Designing a minibinder against a flavin reductase-like protein

The chemical problem at this site is how to cover an arginine-rich surface in which polar loops lie beside small hydrophobic patches. A binder must accommodate charges, exposed backbone and nonpolar side chains, all close together. The target is a flavin reductase-like domain-containing protein from Actinomycetes, and the binder has 63 residues, with two helices and extended loops. Nothing here comes from binding measurements, and every structure and outcome is a prediction.

Target sequence: MPEGVRTQTKGAADAGPPPGPEEFRAVLSRLASGVVAVTGLDSEGRPAGLTVSSFVSVSLDPPLVSFCVARTSRTWPLLRAGGRVCVNILSEGQAADAARFAVRDADRFGGVRWRPSPAGLPVLDGGLAWLECTVREEHGAGDHDIVICHVDRLRGTGEAGPLVRFRGGYGRLEPSFD

Starting binder: PDFDPEDFPDDPDLYYTLLDFLERLKNGEVSDEKGERYGGIRMPSKKEAEEILRVVLDLIKNR

Backbone model:
């Protein structure tokens, strides 16, 4: 496909092919990001959740946040149906928890301590903060959907260092003046 | 390995992370015992990588 079409005239700058998935992932992984668990209740009131590292602030007034979910997610439909989710900002000690919430068809909550938020949503123990959210919009973007949520309530809960997604792994910050 | 990319639909890059952990653990690399550092960011130590792998493999085995 990339080699078959040449539509540019002599005066246009040559463009290389777009990056393949491996190069895209390798380069983008140099952007250090926080890690969140997006949790909620399924239609039977059972906890469900997934991990993302695409969480960002979008707006202060109104208070909006966003994250991206893979279109192949089997968990996001369960969370979407409830219309409300909790975003748990993960701490440096929660790398294994983050990995748990990525495993297909597993008992993700069997080894995790949590308590209900004021709206009854799962709040994971040990995190740095939680945000109680209402899902407002979903926008398709390639192989993911961009989810925009209104933040109804939030609370900082911990003073540990953050869990960081970096170079394809889960790292932490260390104090340093070097 | 006892997992494949389809085991991680919510984080497809995790497959490659775990594969890398498995290879480093098999090779017994001493330089990774404390975890690699990039300025103020420290990546998982050998013990931390082992724990993450154990949790994931147990979940896959028991589902």

All mutations are in the binder. Residues numbered above 63 belong to the target, and lower numbers are the binder's unless I say otherwise. Each round is compared with the working design, the best one so far.

In round 1, E6D+D10K is predicted to leave a much weaker binder. Both positions are in the N-terminal loop, where Glu6 makes a backbone hydrogen bond to Arg104, and Asp10 packs on the target's Leu50, hydrogen-bonds to Ser73 and forms a salt bridge with Arg108. The variant has no reliable pose, so its contacts are unknown. Putting lysine beside an arginine is a plausible cause, and the starting design stays.

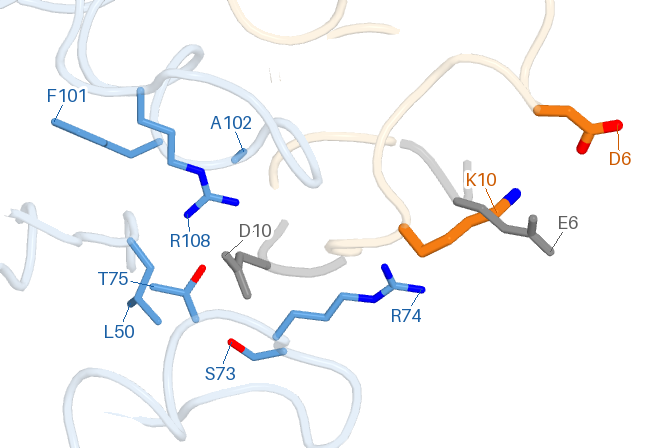
D10K and E6D, overlaid on the earlier pose near target Leu50, Ser73 and Arg108, with old side chains gray, new ones orange and target residues blue. These views use one predicted model apiece and draw its polar contacts as dashes; only those that persist from model to model count as bonds in the text.

In round 2, P9E+F21Y improves predicted binding. Pro9 only rests against Arg104, whereas Glu9 also reaches Ser73, forms a salt bridge with Arg74 and hydrogen-bonds to the backbones of Arg74 and Ala102. In helix 1, Phe21 has no lasting contact, but the hydroxyl of Tyr21 reaches the Tyr170 backbone. Either could explain the gain, and both enter the working design.

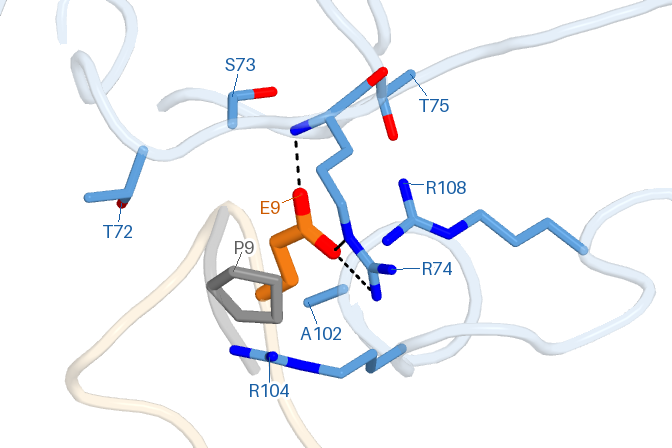
P9E near target Ser73, Arg74, Ala102 and Arg104.

In round 3, once D7I+R42Y is made, the modelled interaction is severely undermined. Both loop positions keep their backbone hydrogen bonds, 7 with Arg104 and 42 with Arg172. However, Tyr42 cannot reproduce the salt bridge from Arg42 to Glu174, and Glu6 and Arg63 let go of Arg104. Lost charge complementarity may be responsible, and the pair is dropped.

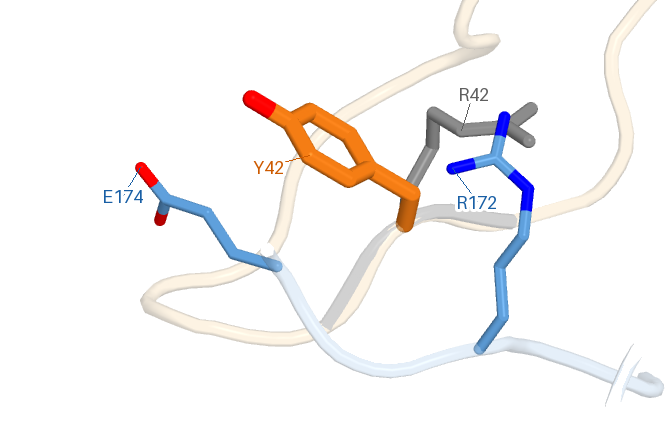
R42Y beside target Arg172 and Glu174.

In round 4, carrying Y38I+I52A, the binder is expected to bind worse than the working design. Tyr38, in the central loop, lies against Phe166 and Arg167, while isoleucine reaches only Phe166. In helix 2, Ile52 packs on Ala95, but alanine merely grazes Ala96. Both changes trim the contact surface, and the variant is set aside.

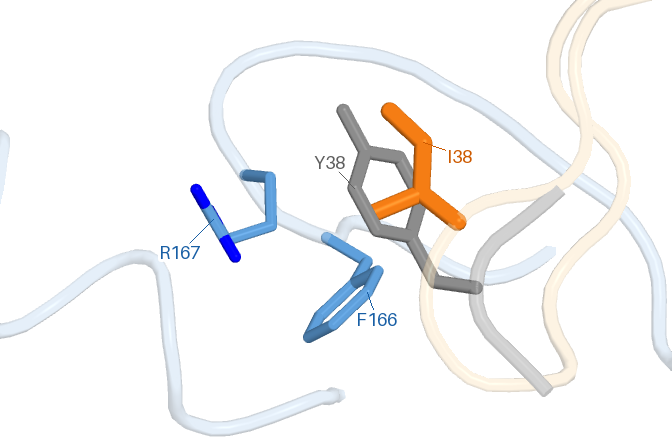
Y38I beside target Phe166 and Arg167.

In round 5, judged against the working design, Y38I+V55T confers improved predicted binding. Ile38 again touches only Phe166. Thr55, in helix 2, sits against Ala96 and Arg100 as valine does, with a hydroxyl that may suit this partly polar spot. Since Ile38 appears in both variants, the previous loss more likely comes from I52A, although V55T could be offsetting a cost. Both mutations are kept.

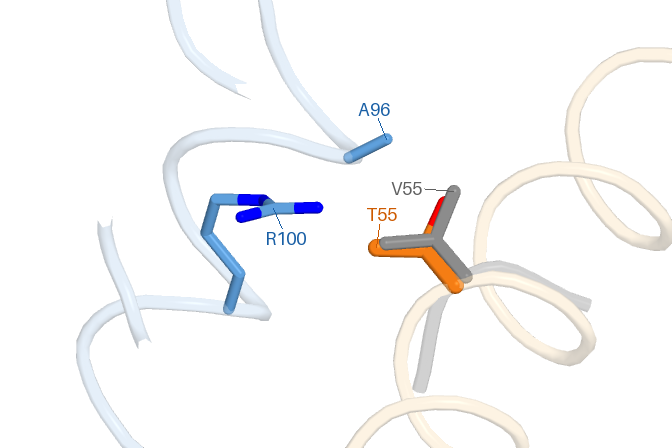
V55T against target Ala96 and Arg100.

In round 6, the T55W+I60M variant is thought to be far less able to bind. Trp55 keeps Ala96 but loses Arg100, while position 60 only brushes Val103 before and after. Ile52 also loses Ala96, and Val56 loses Ala99, which suggests that the bulky indole disturbs the seating of helix 2. Neither change is adopted.

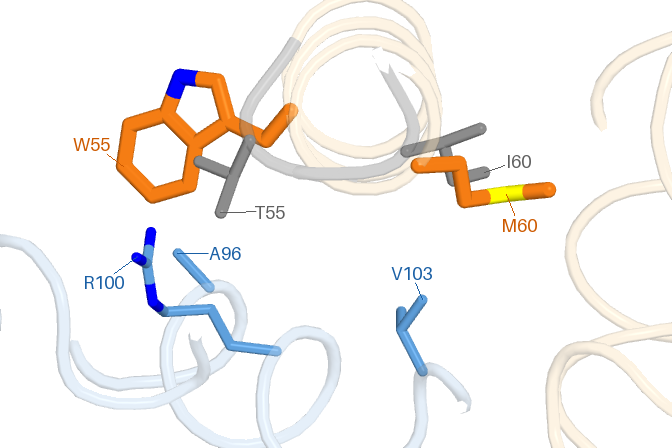
T55W and I60M near target Ala96, Arg100 and Val103.

In round 7, R37Y+R63K leaves a weaker binder in the prediction. Tyr37 lies on Glu174 just as Arg37 does, and the C-terminal Lys63 preserves arginine's hydrogen bond to the Arg104 backbone and its packing on Asp105. The contacts don't explain this loss, and the working design stands.

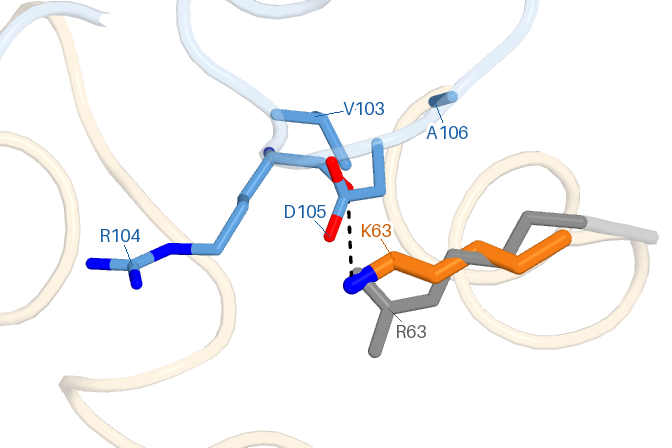
R63K near target Arg104 and Asp105.

In round 8, E9L+Y16F weakens predicted binding. Leu9 gives up the polar network around Arg74, instead touching Val103 and making a backbone hydrogen bond to Arg104. In helix 1, Phe16 loses tyrosine's contact with the target's Arg25. The pose shifts, and Asp7, Phe8 and Asp10 lose contacts too, so Glu9 may help hold the loop in register. The pair is discarded.

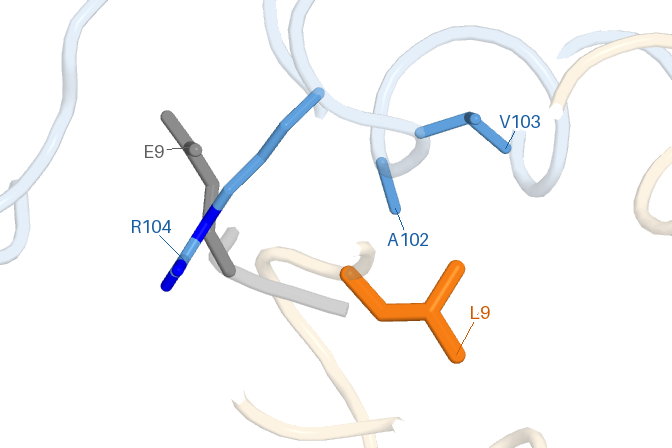
E9L near target Ala102, Val103 and Arg104, with the old binder overlaid on the new pose.

In round 9, with R42Q+L59I in place, the computed interaction is undermined. Gln42 retains the backbone pairing and packing with Arg172, and Ile59 in helix 2 meets Arg100, Val103 and Ala106 as leucine does. Val56 loses Val103, perhaps because the differently branched side chain alters local packing, but that is thin evidence. Arg42 and Leu59 stay.

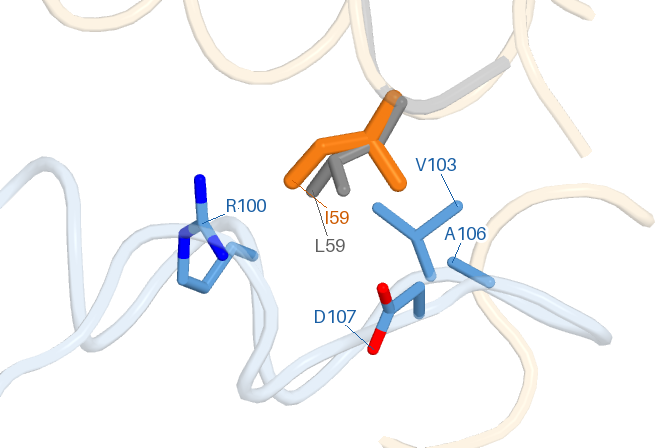
L59I among target Arg100, Val103 and Ala106.

In round 10, carrying D10A+R63H, the binder is predicted to bind worse. Ala10 touches the target's Leu50 and Ala102 but cannot replace aspartate's bonds to Ser73, Thr75 and Arg108. Glu9 also loses its Arg74 salt bridge. His63 stays on Asp105 without bonding to the Arg104 backbone. Both sites give up polar anchors, a likely cost, and neither mutation is retained.

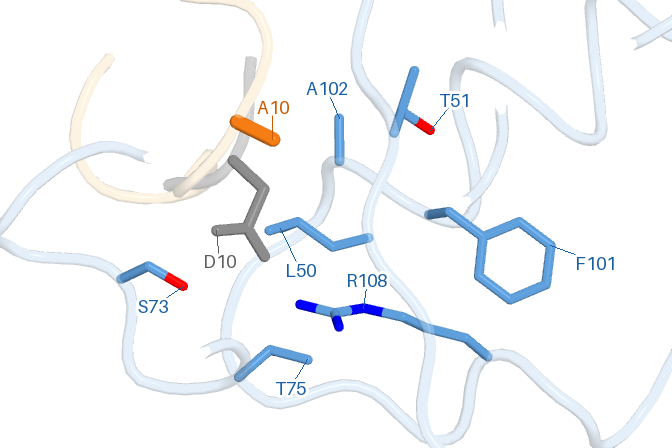
D10A near target Leu50, Ser73, Thr75, Ala102 and Arg108.

In round 11, relative to the working design, Y21F+R63I confers greatly diminished predicted binding. Removing the hydroxyl at 21 removes the bond to the Tyr170 backbone. Ile63 packs on Asp105 and Ala106 but has no side-chain donor for Arg104. This fits a role for hydrogen bonds to exposed target backbone, without showing which matters more. Tyr21 and Arg63 stay.

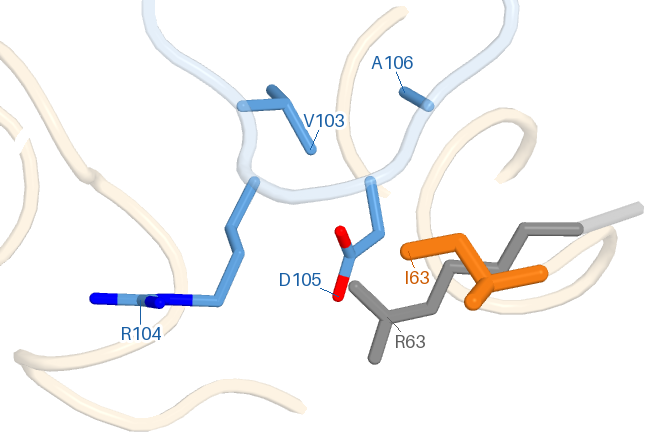
R63I near target Arg104, Asp105 and Ala106.

In round 12, the K34E+G40K variant is expected to be much less able to bind. Position 34 makes no sustained contact either way, and Lys40 keeps glycine's backbone bond with Glu174, although Leu14 loses Tyr170. The contacts say little here. The central loop may need a conformation that glycine adopts more easily, and the variant is rejected.

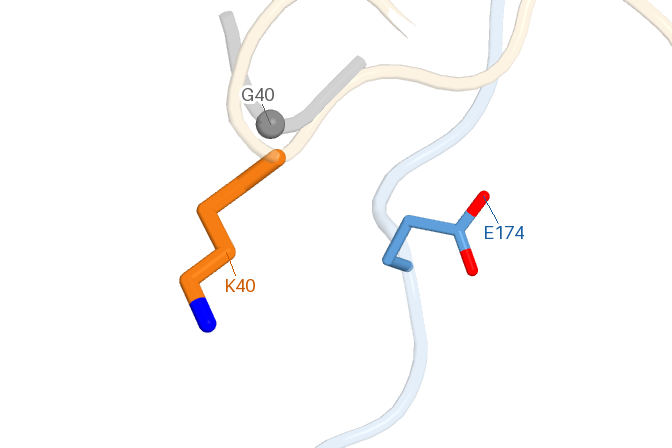
G40K beside target Glu174.

In round 13, E9Y+L14R leaves a far weaker binder by prediction. Tyr9 finds hydrogen bonds to Thr72 and Asp105 but forfeits the Arg74 salt bridge. In helix 1, Leu14 packs on Ala99 and Tyr170; arginine hydrogen-bonds to Tyr170 but brings positive charge near Arg165, which loses its salt bridge with Asp11. The new bonds apparently cannot compensate for the poorer charge match, so nothing carries forward.

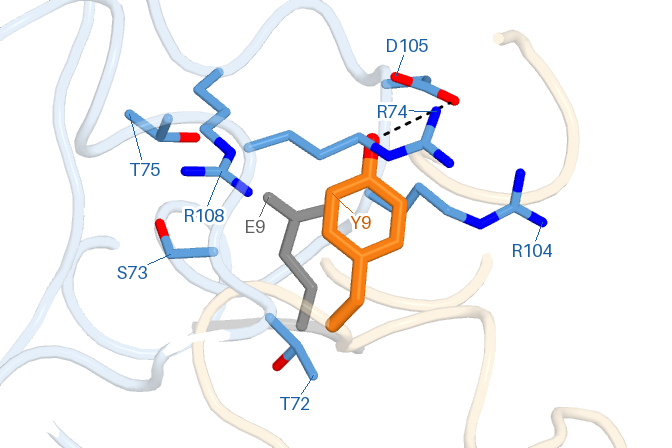
E9Y near target Thr72, Arg74, Arg104 and Asp105.

In round 14, D10I+E51R sharply weakens modelled binding. Ile10 trades aspartate's polar network for packing on Ala102, while position 51 in helix 2 stays at the fringe near Ala96. The Glu9 salt bridge to Arg74 and the Tyr21 bond to Tyr170 also disappear. Losing the carboxylate at 10 is again a suspect, though added positive charge at 51 may contribute. The working design is unchanged.

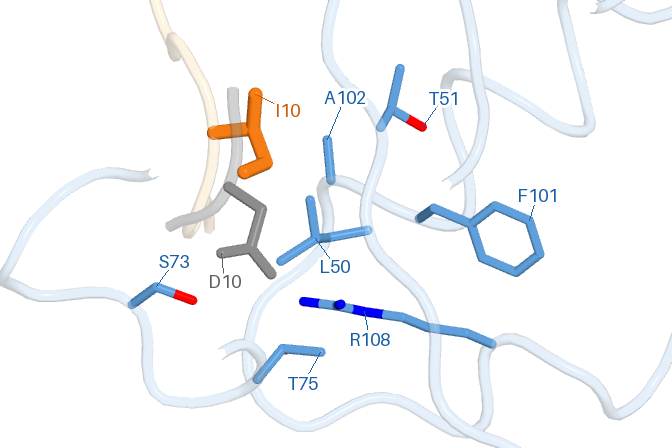
D10I near target Leu50, Ser73, Thr75, Ala102 and Arg108.

In round 15, once V30M+R37E is made, the predicted interaction is strengthened. Loop position 30 has no persistent target contact with either side chain. Glu37 lies against Glu174 as arginine does, now placing like charges together, so the contacts don't account for the gain. A more negative binder might suit this arginine-rich site overall, but that is conjecture. Both mutations join the working design.

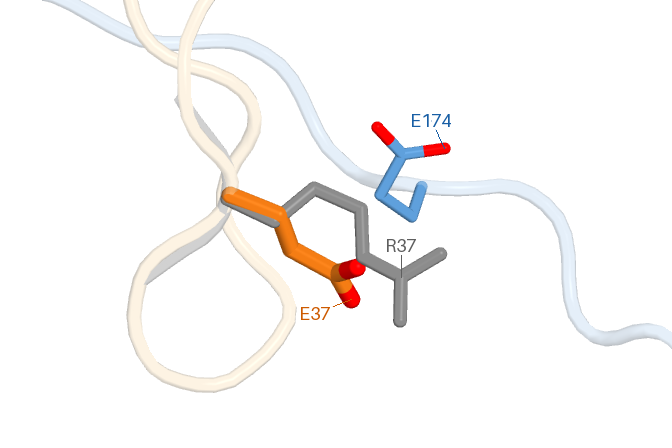
R37E beside target Glu174.

In round 16, carrying D10V+P44I, the binder is computed to bind far worse. Val10 keeps the target's Leu50 but loses Ser73 and Arg108, and Glu9 switches its salt bridge from Arg74 to Arg108. In the central loop, Ile44 preserves proline's packing on Tyr170 and adds a backbone hydrogen bond. That addition evidently does not rescue the variant, which is dropped.

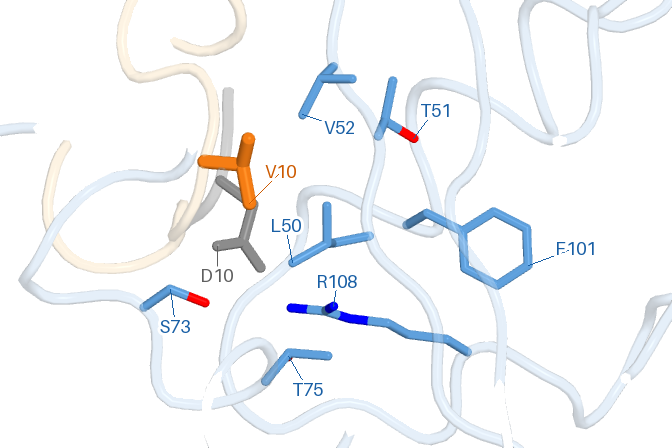
D10V near target Leu50, Ser73 and Arg108.

The best design overall is the one from round 15, carrying P9E+F21Y+V30M+R37E+Y38I+V55T. It has a confidently modelled interface and is predicted to bind far better than the start.

Final binder: PDFDPEDFEDDPDLYYTLLDYLERLKNGEMSDEKGEEIGGIRMPSKKEAEEILRTVLDLIKNR

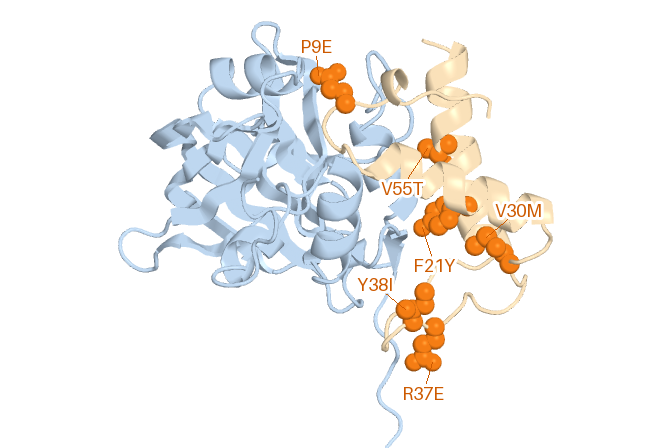
The final complex, with the target pale blue, the binder pale orange and side chains that differ from the start as orange spheres.

So what does this target want? The predictions favor an acidic N-terminal loop, with Glu9 facing Arg74, Asp10 engaging Ser73 and Arg108, and Asp11 paired with Arg165. Asp13 and Glu48 supply further carboxylates for the target's Arg25 and Arg172. They also favor side-chain donors for exposed backbone, Tyr21 for Tyr170 and Arg63 for Arg104, and a central loop in which Gly40 and Arg42 pair with Glu174 and Arg172.

For packing, they favor Leu14 against Ala99 and Tyr170, Ile38 and Ile41 against Phe166, and a helix 2 face of Ile52, Thr55, Val56 and Leu59 along the stretch from Ala95 to Ala106. They argue against replacing the carboxylates at 9 and 10, putting positive charge at 10 or 14, shrinking 52, enlarging 55, or giving up Gly40 or Arg42. Because every round changes a pair of residues, these preferences are inferences, with aspartate at 10 the most often supported.